# Mutating an antibody Fv against a Neorhizobium GAF domain-containing protein

The target was a GAF domain-containing protein from Neorhizobium.

Target sequence: MMDKRLIERELLLSALDEDAVLSAAENLLEKTGADVNEVLAFACRLAEDGFLEFYKYADDQAPVVIGPEEILTEIRDEPYGVFLQQTDATAGRLAILSQDGDGPVSA

Starting heavy chain (HC) and light chain (LC), each numbered sequentially: VH: QVQLQESGPGLVKPSQTLSLTCTVSGYSPLGRLDINWIRQHPGKGLEWIGYIDYDGNTNYNPSLKSRVTISRDTSKNQFSLKLSSVTAADTAVYYCARMRERKAYWGQGTLVTVSS VL: DVVMTQSPLSLPVTLGQPASISCRSSQSLVRSSGRRFLEWFQQRPGQSPRLLIYGGSSRASGVPDRFSGSGSGTDFTLKISRVEAEDVGVYYCYQSKEYPYTFGQGTKLEIK

Modelled complex:
Amino acid sequence: MMDKRLIERELLLSALDEDAVLSAAENLLEKTGADVNEVLAFACRLAEDGFLEFYKYADDQAPVVIGPEEILTEIRDEPYGVFLQQTDATAGRLAILSQDGDGPVSA
Amino acid sequence: QVQLQESGPGLVKPSQTLSLTCTVSGYSPLGRLDINWIRQHPGKGLEWIGYIDYDGNTNYNPSLKSRVTISRDTSKNQFSLKLSSVTAADTAVYYCARMRERKAYWGQGTLVTVSS
Amino acid sequence: DVVMTQSPLSLPVTLGQPASISCRSSQSLVRSSGRRFLEWFQQRPGQSPRLLIYGGSSRASGVPDRFSGSGSGTDFTLKISRVEAEDVGVYYCYQSKEYPYTFGQGTKLEIK
Repeated sequence: MMDKRLIERELLLSALDEDAVLSAAENLLEKTGADVNEVLAFACRLAEDGFLEFYKYADDQAPVVIGPEEILTEIRDEPYGVFLQQTDATAGRLAILSQDGDGPVSA
Repeated sequence: QVQLQESGPGLVKPSQTLSLTCTVSGYSPLGRLDINWIRQHPGKGLEWIGYIDYDGNTNYNPSLKSRVTISRDTSKNQFSLKLSSVTAADTAVYYCARMRERKAYWGQGTLVTVSS
Repeated sequence: DVVMTQSPLSLPVTLGQPASISCRSSQSLVRSSGRRFLEWFQQRPGQSPRLLIYGGSSRASGVPDRFSGSGSGTDFTLKISRVEAEDVGVYYCYQSKEYPYTFGQGTKLEIK
């Protein structure tokens, strides 16, 4: 069973850092054992709820926001070419997850 | 947007402890601050000293492990490098760096000379 | 330790011509997923290092497309398709797969 609180926090932190979403999922697999496809699906639900979003570059042009329904196809074409980014809601959601003095997430 | 700056004494006597501070700005109090310390001897290449992750876990280069301590003050976004029992061989430019896969931020570096 | 060996260590290049730098690691820098833990940094004279390429082949933000990275396993290459004056400096490969993290010796690129 996926530790949803930890996974959500790490995905939102990855959105602050603009990590590749597949890299974030692979890091979470290594750290927690969470299945990569389940983590990607969770990232898609966070995007649907407005807590993060996805983007890509087309031939070094300006970044293009892409929807959750597109990311698996885009990852198939370029595995590390789909990036996370924050929305106006990301920081507030992170603050909620950090309330009551949660320490650093253990490795 | 994230900026790093090293500070500390430029001259340290042999056998003393070299002590440097890395101050991080561009404020991301919710973000992950994983800090590397890296040095560069005069006219030479880069040597990784060690790392502290945002959970506070450290890893040190085995060549320096007995003499190095990396720590952080989470309340101030400040990170500390201490290297004990220095010799002239420790003369170098010292960098702190946040290296995250597709992004890297390096301080400007600070020269530390170990001399009598 | 993972040893990173660069070749050549000195690279004089005529302006406008291509340049190529090799980096070999003593261990594979690729995990089973295919993810590569190899970065290239550029250090211009008097400056801090700057990330050019991550994951073996992906350009960092703001890096011109004349820079490209390739390779897998233990052998990686940085190429500059047309060297410009601003490309003068030292280039380092770097691995972050195994502690201690390690750099290559550096390749000094100069304009002839």

All structures were computed, and each outcome came from comparing predicted interfaces rather than from measurement.

## Design 1

The first mutation was HC Arg98 to Lys, in CDR-H3, where the arginine formed a salt bridge with target Asp17. In silico, it left affinity about the same. Lysine kept the bridge, suggesting that either positive side chain suited this spot. HC Asp55 and LC Arg35 lost their salt bridges without evident cost. The starting design was retained.

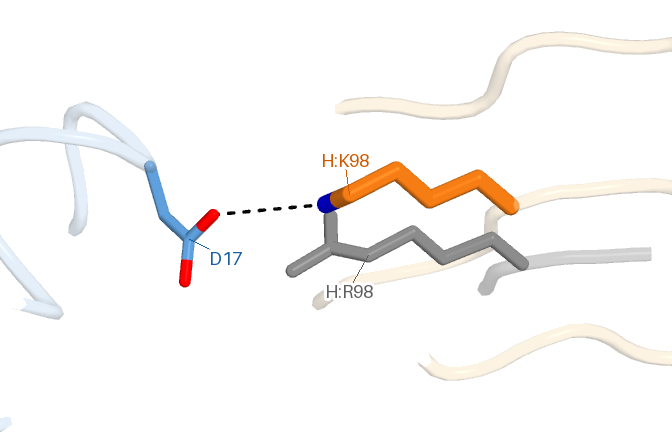
HC Arg98 to Lys beside target Asp17, with the old side chain gray, the new one orange and the target blue. Each close-up shows one of several predicted models, with close polar atoms joined by dashes; only those that persist from model to model count as bonds in the text.

## Design 2

HC Asp55 to Gly removed a CDR-H2 carboxylate that paired with target Lys31. The change seemed to hurt predicted binding badly. Glycine made no steady contact, and HC Arg102 and LC Arg35 each lost a hydrogen bond. Design 1 had tolerated losing the Lys31 bridge, so the aspartate may also have supported the loop's shape.

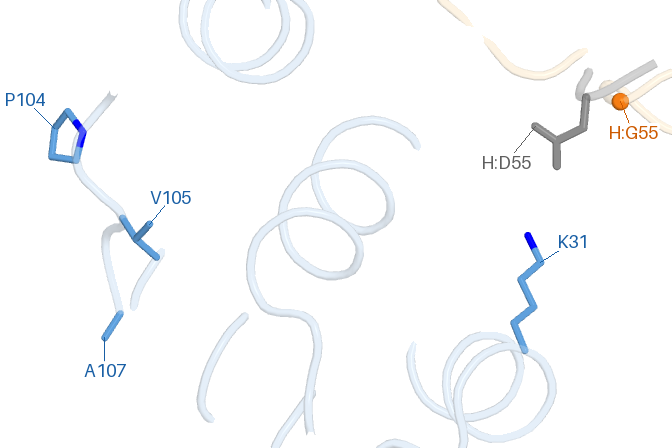
HC Asp55 to Gly, with target Lys31, Pro104, Val105 and Ala107.

## Design 3

This design combined HC Gly31 to Ser, HC Lys103 to Arg and LC Ser33 to Trp. The glycine had grazed target Leu13 and Leu16, the lysine had paired with Glu18, and the serine had brushed Glu26 and Tyr80. The bottom line was poorer predicted binding. Arginine kept the bridge and tryptophan packed against target Glu26 and Glu30, while HC Leu30 lost target Ala91. These contacts did not clearly explain the decline.

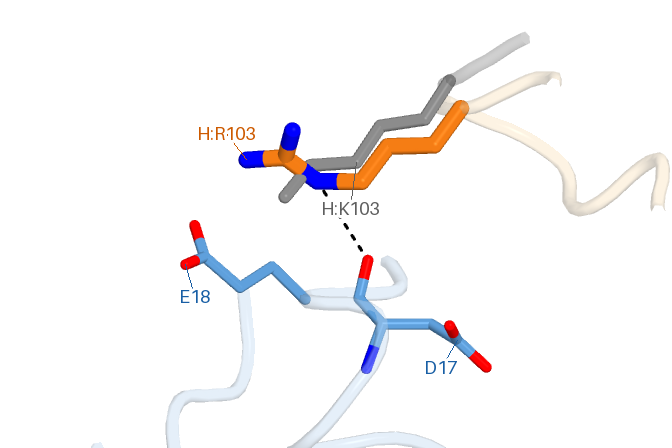
HC Lys103 to Arg, with target Asp17 and Glu18.

## Design 4

HC Asp55 to Phe, HC Arg102 to Phe and LC Arg35 to Met replaced three charged residues. On the target, the aspartate had engaged Lys31; the HC arginine, Tyr55, Phe83 and the Glu18 backbone; and the LC arginine, Ser23, Glu26, Asn27 and Tyr80.

The effect on modelled binding was strongly detrimental. The pose shifted, with HC Phe55 lying against the target's C-terminal tail and the other two new residues against target Tyr80. Hydrophobic packing probably could not replace the lost polar bonds.

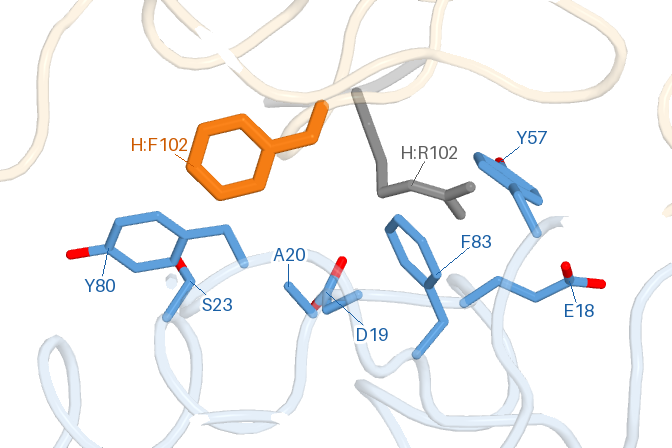
HC Arg102 to Phe, with target Glu18, Ala20, Tyr80 and Phe83.

## Design 5

The mutations were HC Arg32 to Tyr, HC Tyr54 to Asn and LC Arg35 to Asn. HC Arg32 had bridged target Glu10, Asp17 and Asp19 and contacted Leu13 and Ser14. The tyrosine had hydrogen-bonded to target Glu10, and LC Arg35 had held the patch around target Glu26.

Carrying all three, the binder was predicted to be severely impaired relative to the best design so far. No reliable pose emerged, so new contacts could not be read. Withdrawing two arginines from an acidic surface was a plausible cause.

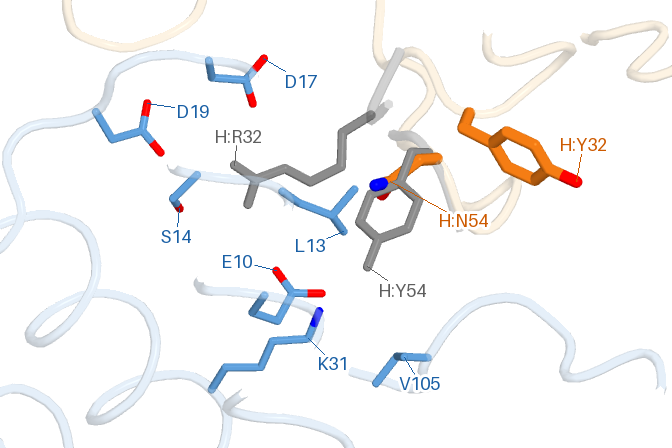
HC Arg32 to Tyr and HC Tyr54 to Asn, laid onto the earlier pose, with target Glu10, Asp17 and Asp19.

## Design 6

HC Leu30 to Val was paired with HC Arg100 to Lys. The leucine had rested on target Ala91 and Leu94, and the arginine had bridged target Asp17 and Asp19. In silico, the pair lowered affinity sharply. Valine packed against target Leu16 instead, lysine bridged only Asp19, and HC Asp55 and HC Arg102 each lost a polar contact. Neither mutation could be blamed alone.

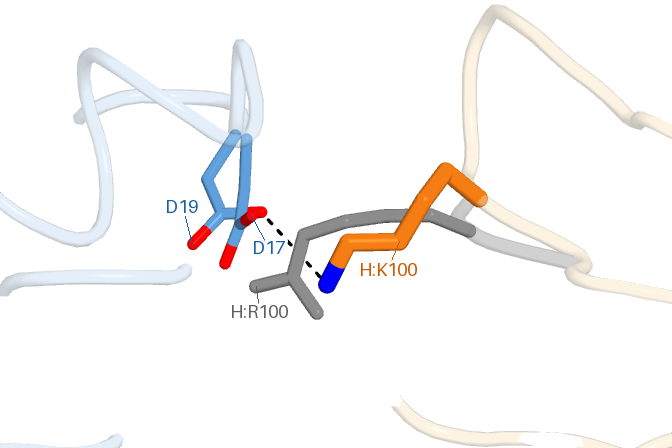
HC Arg100 to Lys, with target Asp17 and Asp19 and the old binder laid onto the new pose.

## Design 7

HC Asp55 to Leu, HC Arg98 to His and HC Lys103 to Arg altered the salt-bridge partners of target Lys31, Asp17 and Glu18, respectively. The changes seemed to hurt computed binding. Of those bridges, only the one to Glu18 survived, and LC Arg35 also lost its bridge to target Glu26. The combined loss of charge pairing was the likely reason.

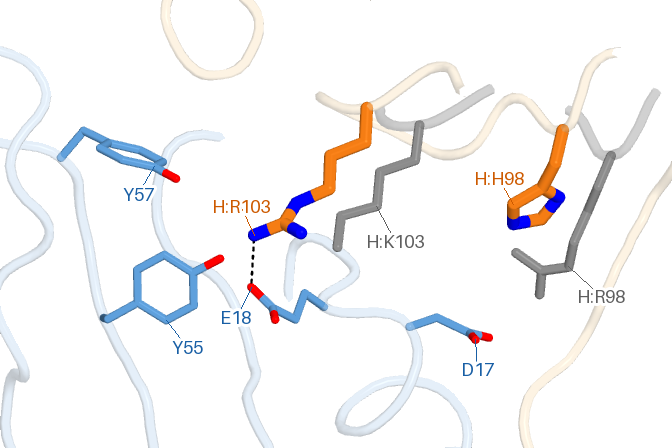
HC Lys103 to Arg and HC Arg98 to His, with target Asp17, Glu18, Tyr55 and Tyr57.

## Design 8

HC Arg102 to Ile changed the CDR-H3 residue that lay against target Phe83 and hydrogen-bonded to target Tyr55 and the Glu18 backbone. The prediction came down to much poorer binding. Isoleucine packed against target Tyr80 and Phe83 but had no side-chain donors, and HC Leu30, Asp55 and Arg98 each lost a contact. Arginine's hydrogen bonds probably helped seat the wider interface.

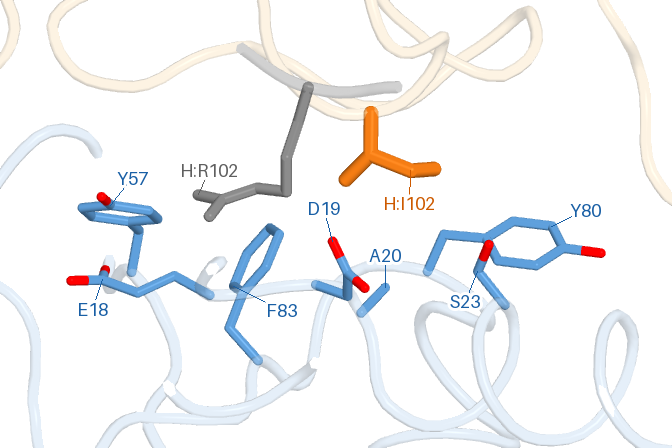
HC Arg102 to Ile, with target Glu18, Tyr80 and Phe83.

## Design 9

LC Ser33 to Tyr enlarged a CDR-L1 residue that only skimmed target Glu26 and Tyr80. Its effect on predicted binding was favorable, and this became the best design so far. Tyrosine packed against target Glu26 and Glu30 and hydrogen-bonded to the latter, although HC Lys103 lost its bridge to target Glu18.

The ring apparently covered helix surface beyond serine's reach. Tryptophan had packed similarly in Design 3, where either the missing hydrogen bond or the accompanying mutations could have made the difference.

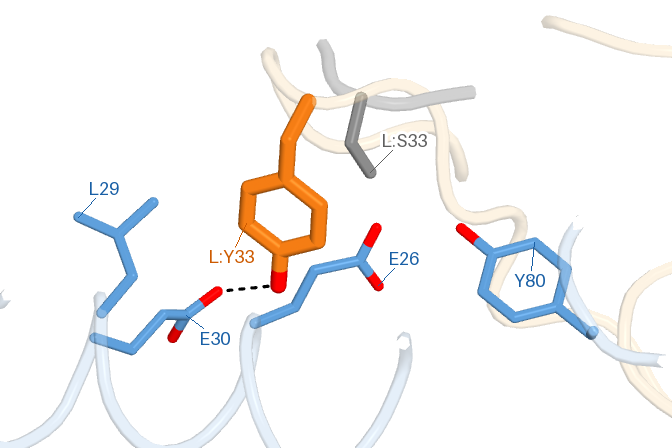
LC Ser33 to Tyr, with target Glu26, Leu29, Glu30 and Tyr80.

## Design 10

HC Asp53 to Leu changed a CDR-H2 residue with no lasting target contact. With leucine, the binder was about level with the best design so far in modelled binding. The new side chain found no steady partner either, which probably explained the tolerance. It was not carried forward.

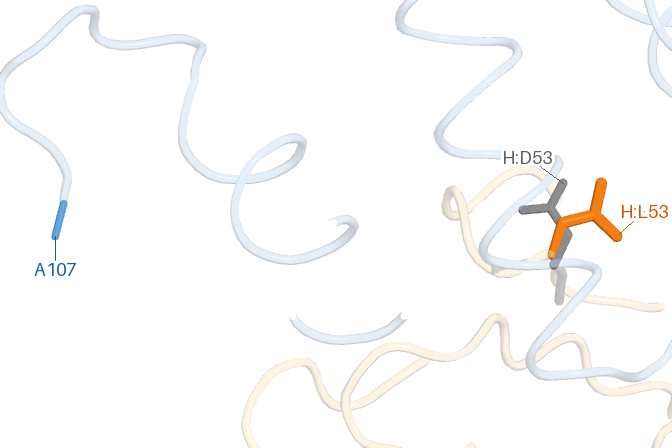
HC Asp53 to Leu, with target Ala107.

## Design 11

LC Gly34 to Thr accompanied LC Arg35 to Leu. The glycine had grazed target Tyr80, while the arginine had bridged target Glu26, hydrogen-bonded to Ser23 and Asn27, and leaned on Tyr80. In silico, affinity fell steeply. Threonine gained a backbone hydrogen bond to target Tyr80, but leucine merely packed against Glu26, and LC Tyr33 lost its hold on target Glu30. The arginine's polar network may have positioned the whole loop.

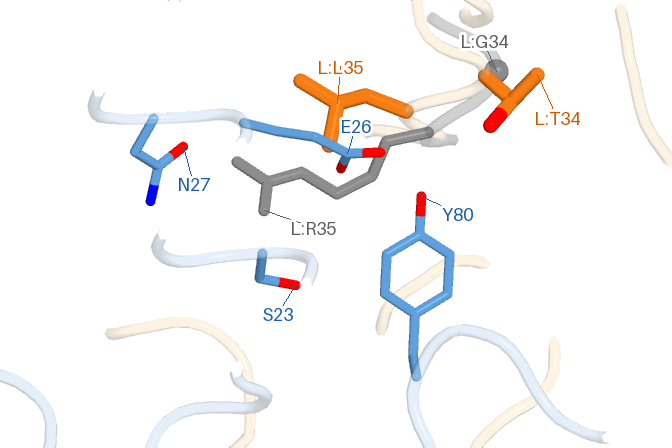
LC Arg35 to Leu and LC Gly34 to Thr, with target Ser23, Glu26, Asn27 and Tyr80.

## Design 12

HC Tyr27 to Arg, HC Asp53 to Tyr and LC Gly34 to Tyr came together. The old tyrosine had hydrogen-bonded to target Asp17, the aspartate had no steady partner, and the glycine had brushed target Tyr80. The changes seemed to hurt predicted binding greatly. None of the new side chains engaged firmly, the pose moved, and HC Leu30 left target Ala91 and Leu94. Added bulk may have displaced the binder.

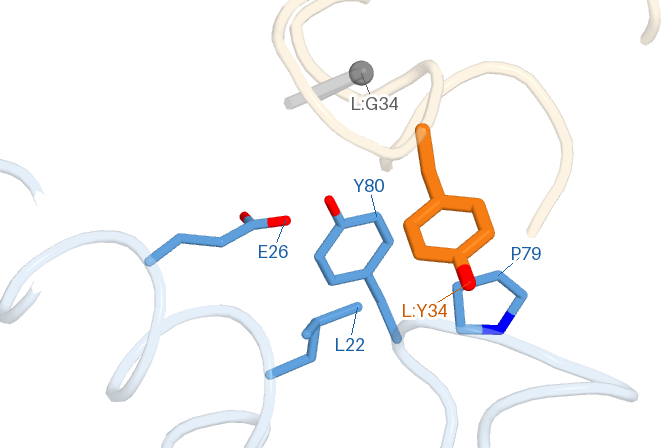
LC Gly34 to Tyr, with target Leu22, Glu26, Pro79 and Tyr80.

## Design 13

HC Ser28 to Trp and HC Asp55 to Gln replaced residues that, in the best design so far, only lightly touched target Leu16 and Lys31, respectively. The net result was poorer computed binding. Tryptophan packed against Leu16, glutamine still only grazed Lys31, and LC Arg35 lost its bridge to target Glu26. The contacts gave no clear cause, though every design replacing HC Asp55 had fared worse.

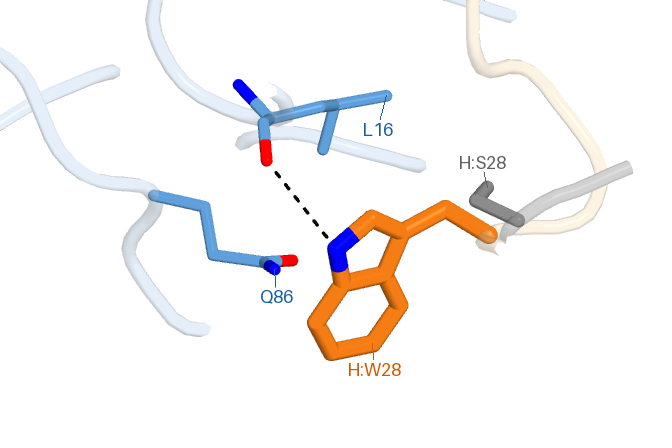
HC Ser28 to Trp, with target Leu16 and Gln86.

## Design 14

HC Arg100 to Lys and LC Arg35 to Met changed one arginine bridging target Asp17 and Asp19 and another bridging target Glu26. The effect on predicted binding was highly detrimental. In a shifted pose, lysine bridged only Asp19, and methionine packed against target Glu26 and Tyr80 without the charge pair. This again suggested a need for LC Arg35, although the two mutations were not separated.

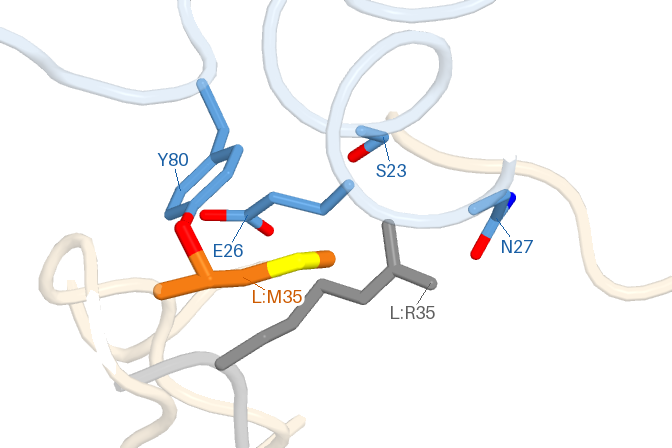
LC Arg35 to Met, with target Ser23, Glu26, Asn27 and Tyr80.

## Design 15

HC Tyr54 to Asp was combined with HC Arg100 to Pro. The tyrosine had hydrogen-bonded to target Glu10 and Lys31, and the arginine had paired with target Asp17 and Asp19. Carrying both mutations, the binder was improved in predicted binding and became the best design so far.

Aspartate made no steady contact, and proline kept only the packing against target Asp17. HC Arg32 and HC Glu101 gained hydrogen bonds to the backbones of target Glu10 and Ala20, respectively, while LC Tyr33 lost target Glu30. The direct contacts did not explain the gain. Proline may have stiffened CDR-H3 in a useful shape, which lysine would not do.

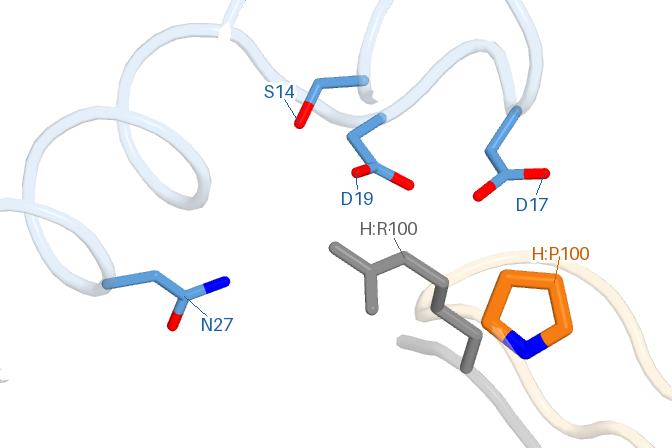
HC Arg100 to Pro, with target Ser14, Asp17, Asp19 and Asn27.

## Design 16

The mutations were HC Tyr27 to Lys, HC Leu30 to Val and HC Met99 to Phe. By then the tyrosine only grazed target Asp17, the leucine rested on target Leu94 and Ala95, and the methionine had no stable contact. In silico, the set raised affinity, and all three were carried forward.

Only valine touched the target steadily, fitting against Ala91, Leu94 and Ala95, and LC Tyr33 regained target Glu30. A snugger fit on the helix may have contributed, but valine had sat differently in Design 6, so any benefit probably depended on the other mutations.

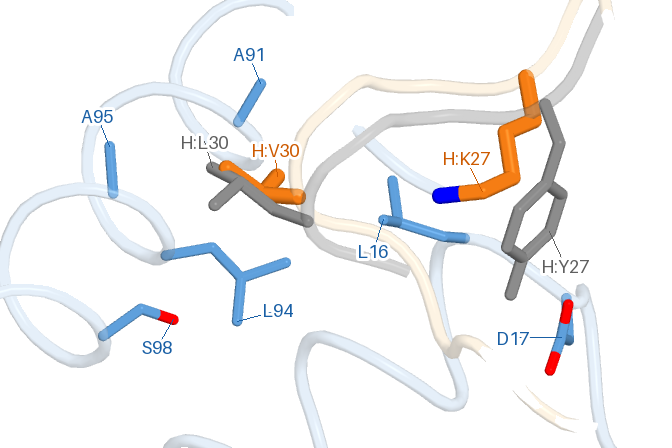
HC Leu30 to Val and HC Tyr27 to Lys, with target Asp17, Ala91, Leu94 and Ala95.

## Design 17

LC Arg31 to Asn replaced a residue that packed and formed a salt bridge with target Glu30. The change seemed to do little to predicted binding. Asparagine made no lasting contact and HC Val30 lost some packing, but HC Pro29 reached target Ala91 and LC Tyr33 reached target Leu29, perhaps compensating. The arginine was retained.

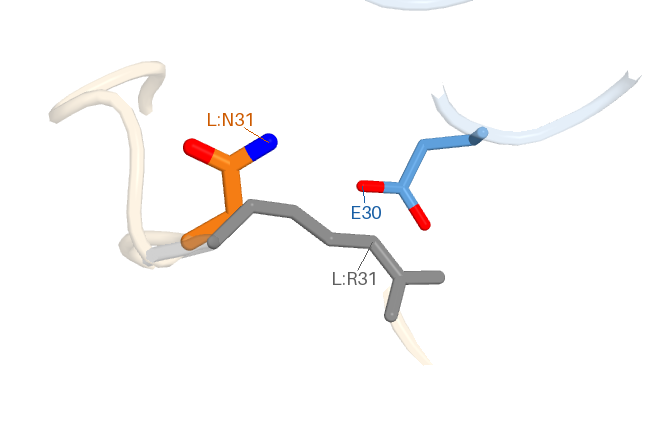
LC Arg31 to Asn, with target Glu30.

## The final design and what the target wants

Design 16 was the overall best, with far better predicted binding than the start. It carried LC Ser33 to Tyr and, on HC, Tyr27 to Lys, Leu30 to Val, Tyr54 to Asp, Met99 to Phe and Arg100 to Pro. In its confidently modelled interface, HC Asp54 paired with target Arg9, despite lying near the like-charged Glu10.

Final sequence: VH: QVQLQESGPGLVKPSQTLSLTCTVSGKSPVGRLDINWIRQHPGKGLEWIGYIDDDGNTNYNPSLKSRVTISRDTSKNQFSLKLSSVTAADTAVYYCARFPERKAYWGQGTLVTVSS VL: DVVMTQSPLSLPVTLGQPASISCRSSQSLVRSYGRRFLEWFQQRPGQSPRLLIYGGSSRASGVPDRFSGSGSGTDFTLKISRVEAEDVGVYYCYQSKEYPYTFGQGTKLEIK

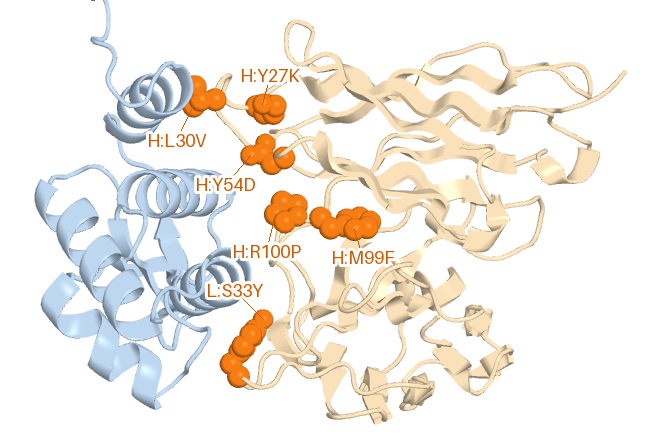
The final complex, with the target pale blue, the binder pale orange and side chains that differ from the start as orange spheres.

The predictions favored arginines that made several contacts at once on this acidic target: HC Arg32 among target Glu10, Asp17 and Asp19; HC Arg102 at target Glu18, Tyr55 and Phe83; and LC Arg35 around target Glu26. Only HC Arg102 was tested alone. Around them, the favored design kept positive residues at HC 98 and 103, facing target Asp17 and Glu18, and aspartate at HC 55, facing target Lys31.

The predictions also favored tyrosine at LC 33, against target Glu26 and Glu30, the only gain traced to one mutation. In combination with other changes, they favored proline at HC 100 and a compact hydrophobic residue at HC 30, on the target helix bearing Ala91 and Leu94. HC 53 and LC 31 each tolerated a substitution. The models argued against replacing HC Asp55, and against trading the three central arginines for uncharged side chains, even ones that packed against the target.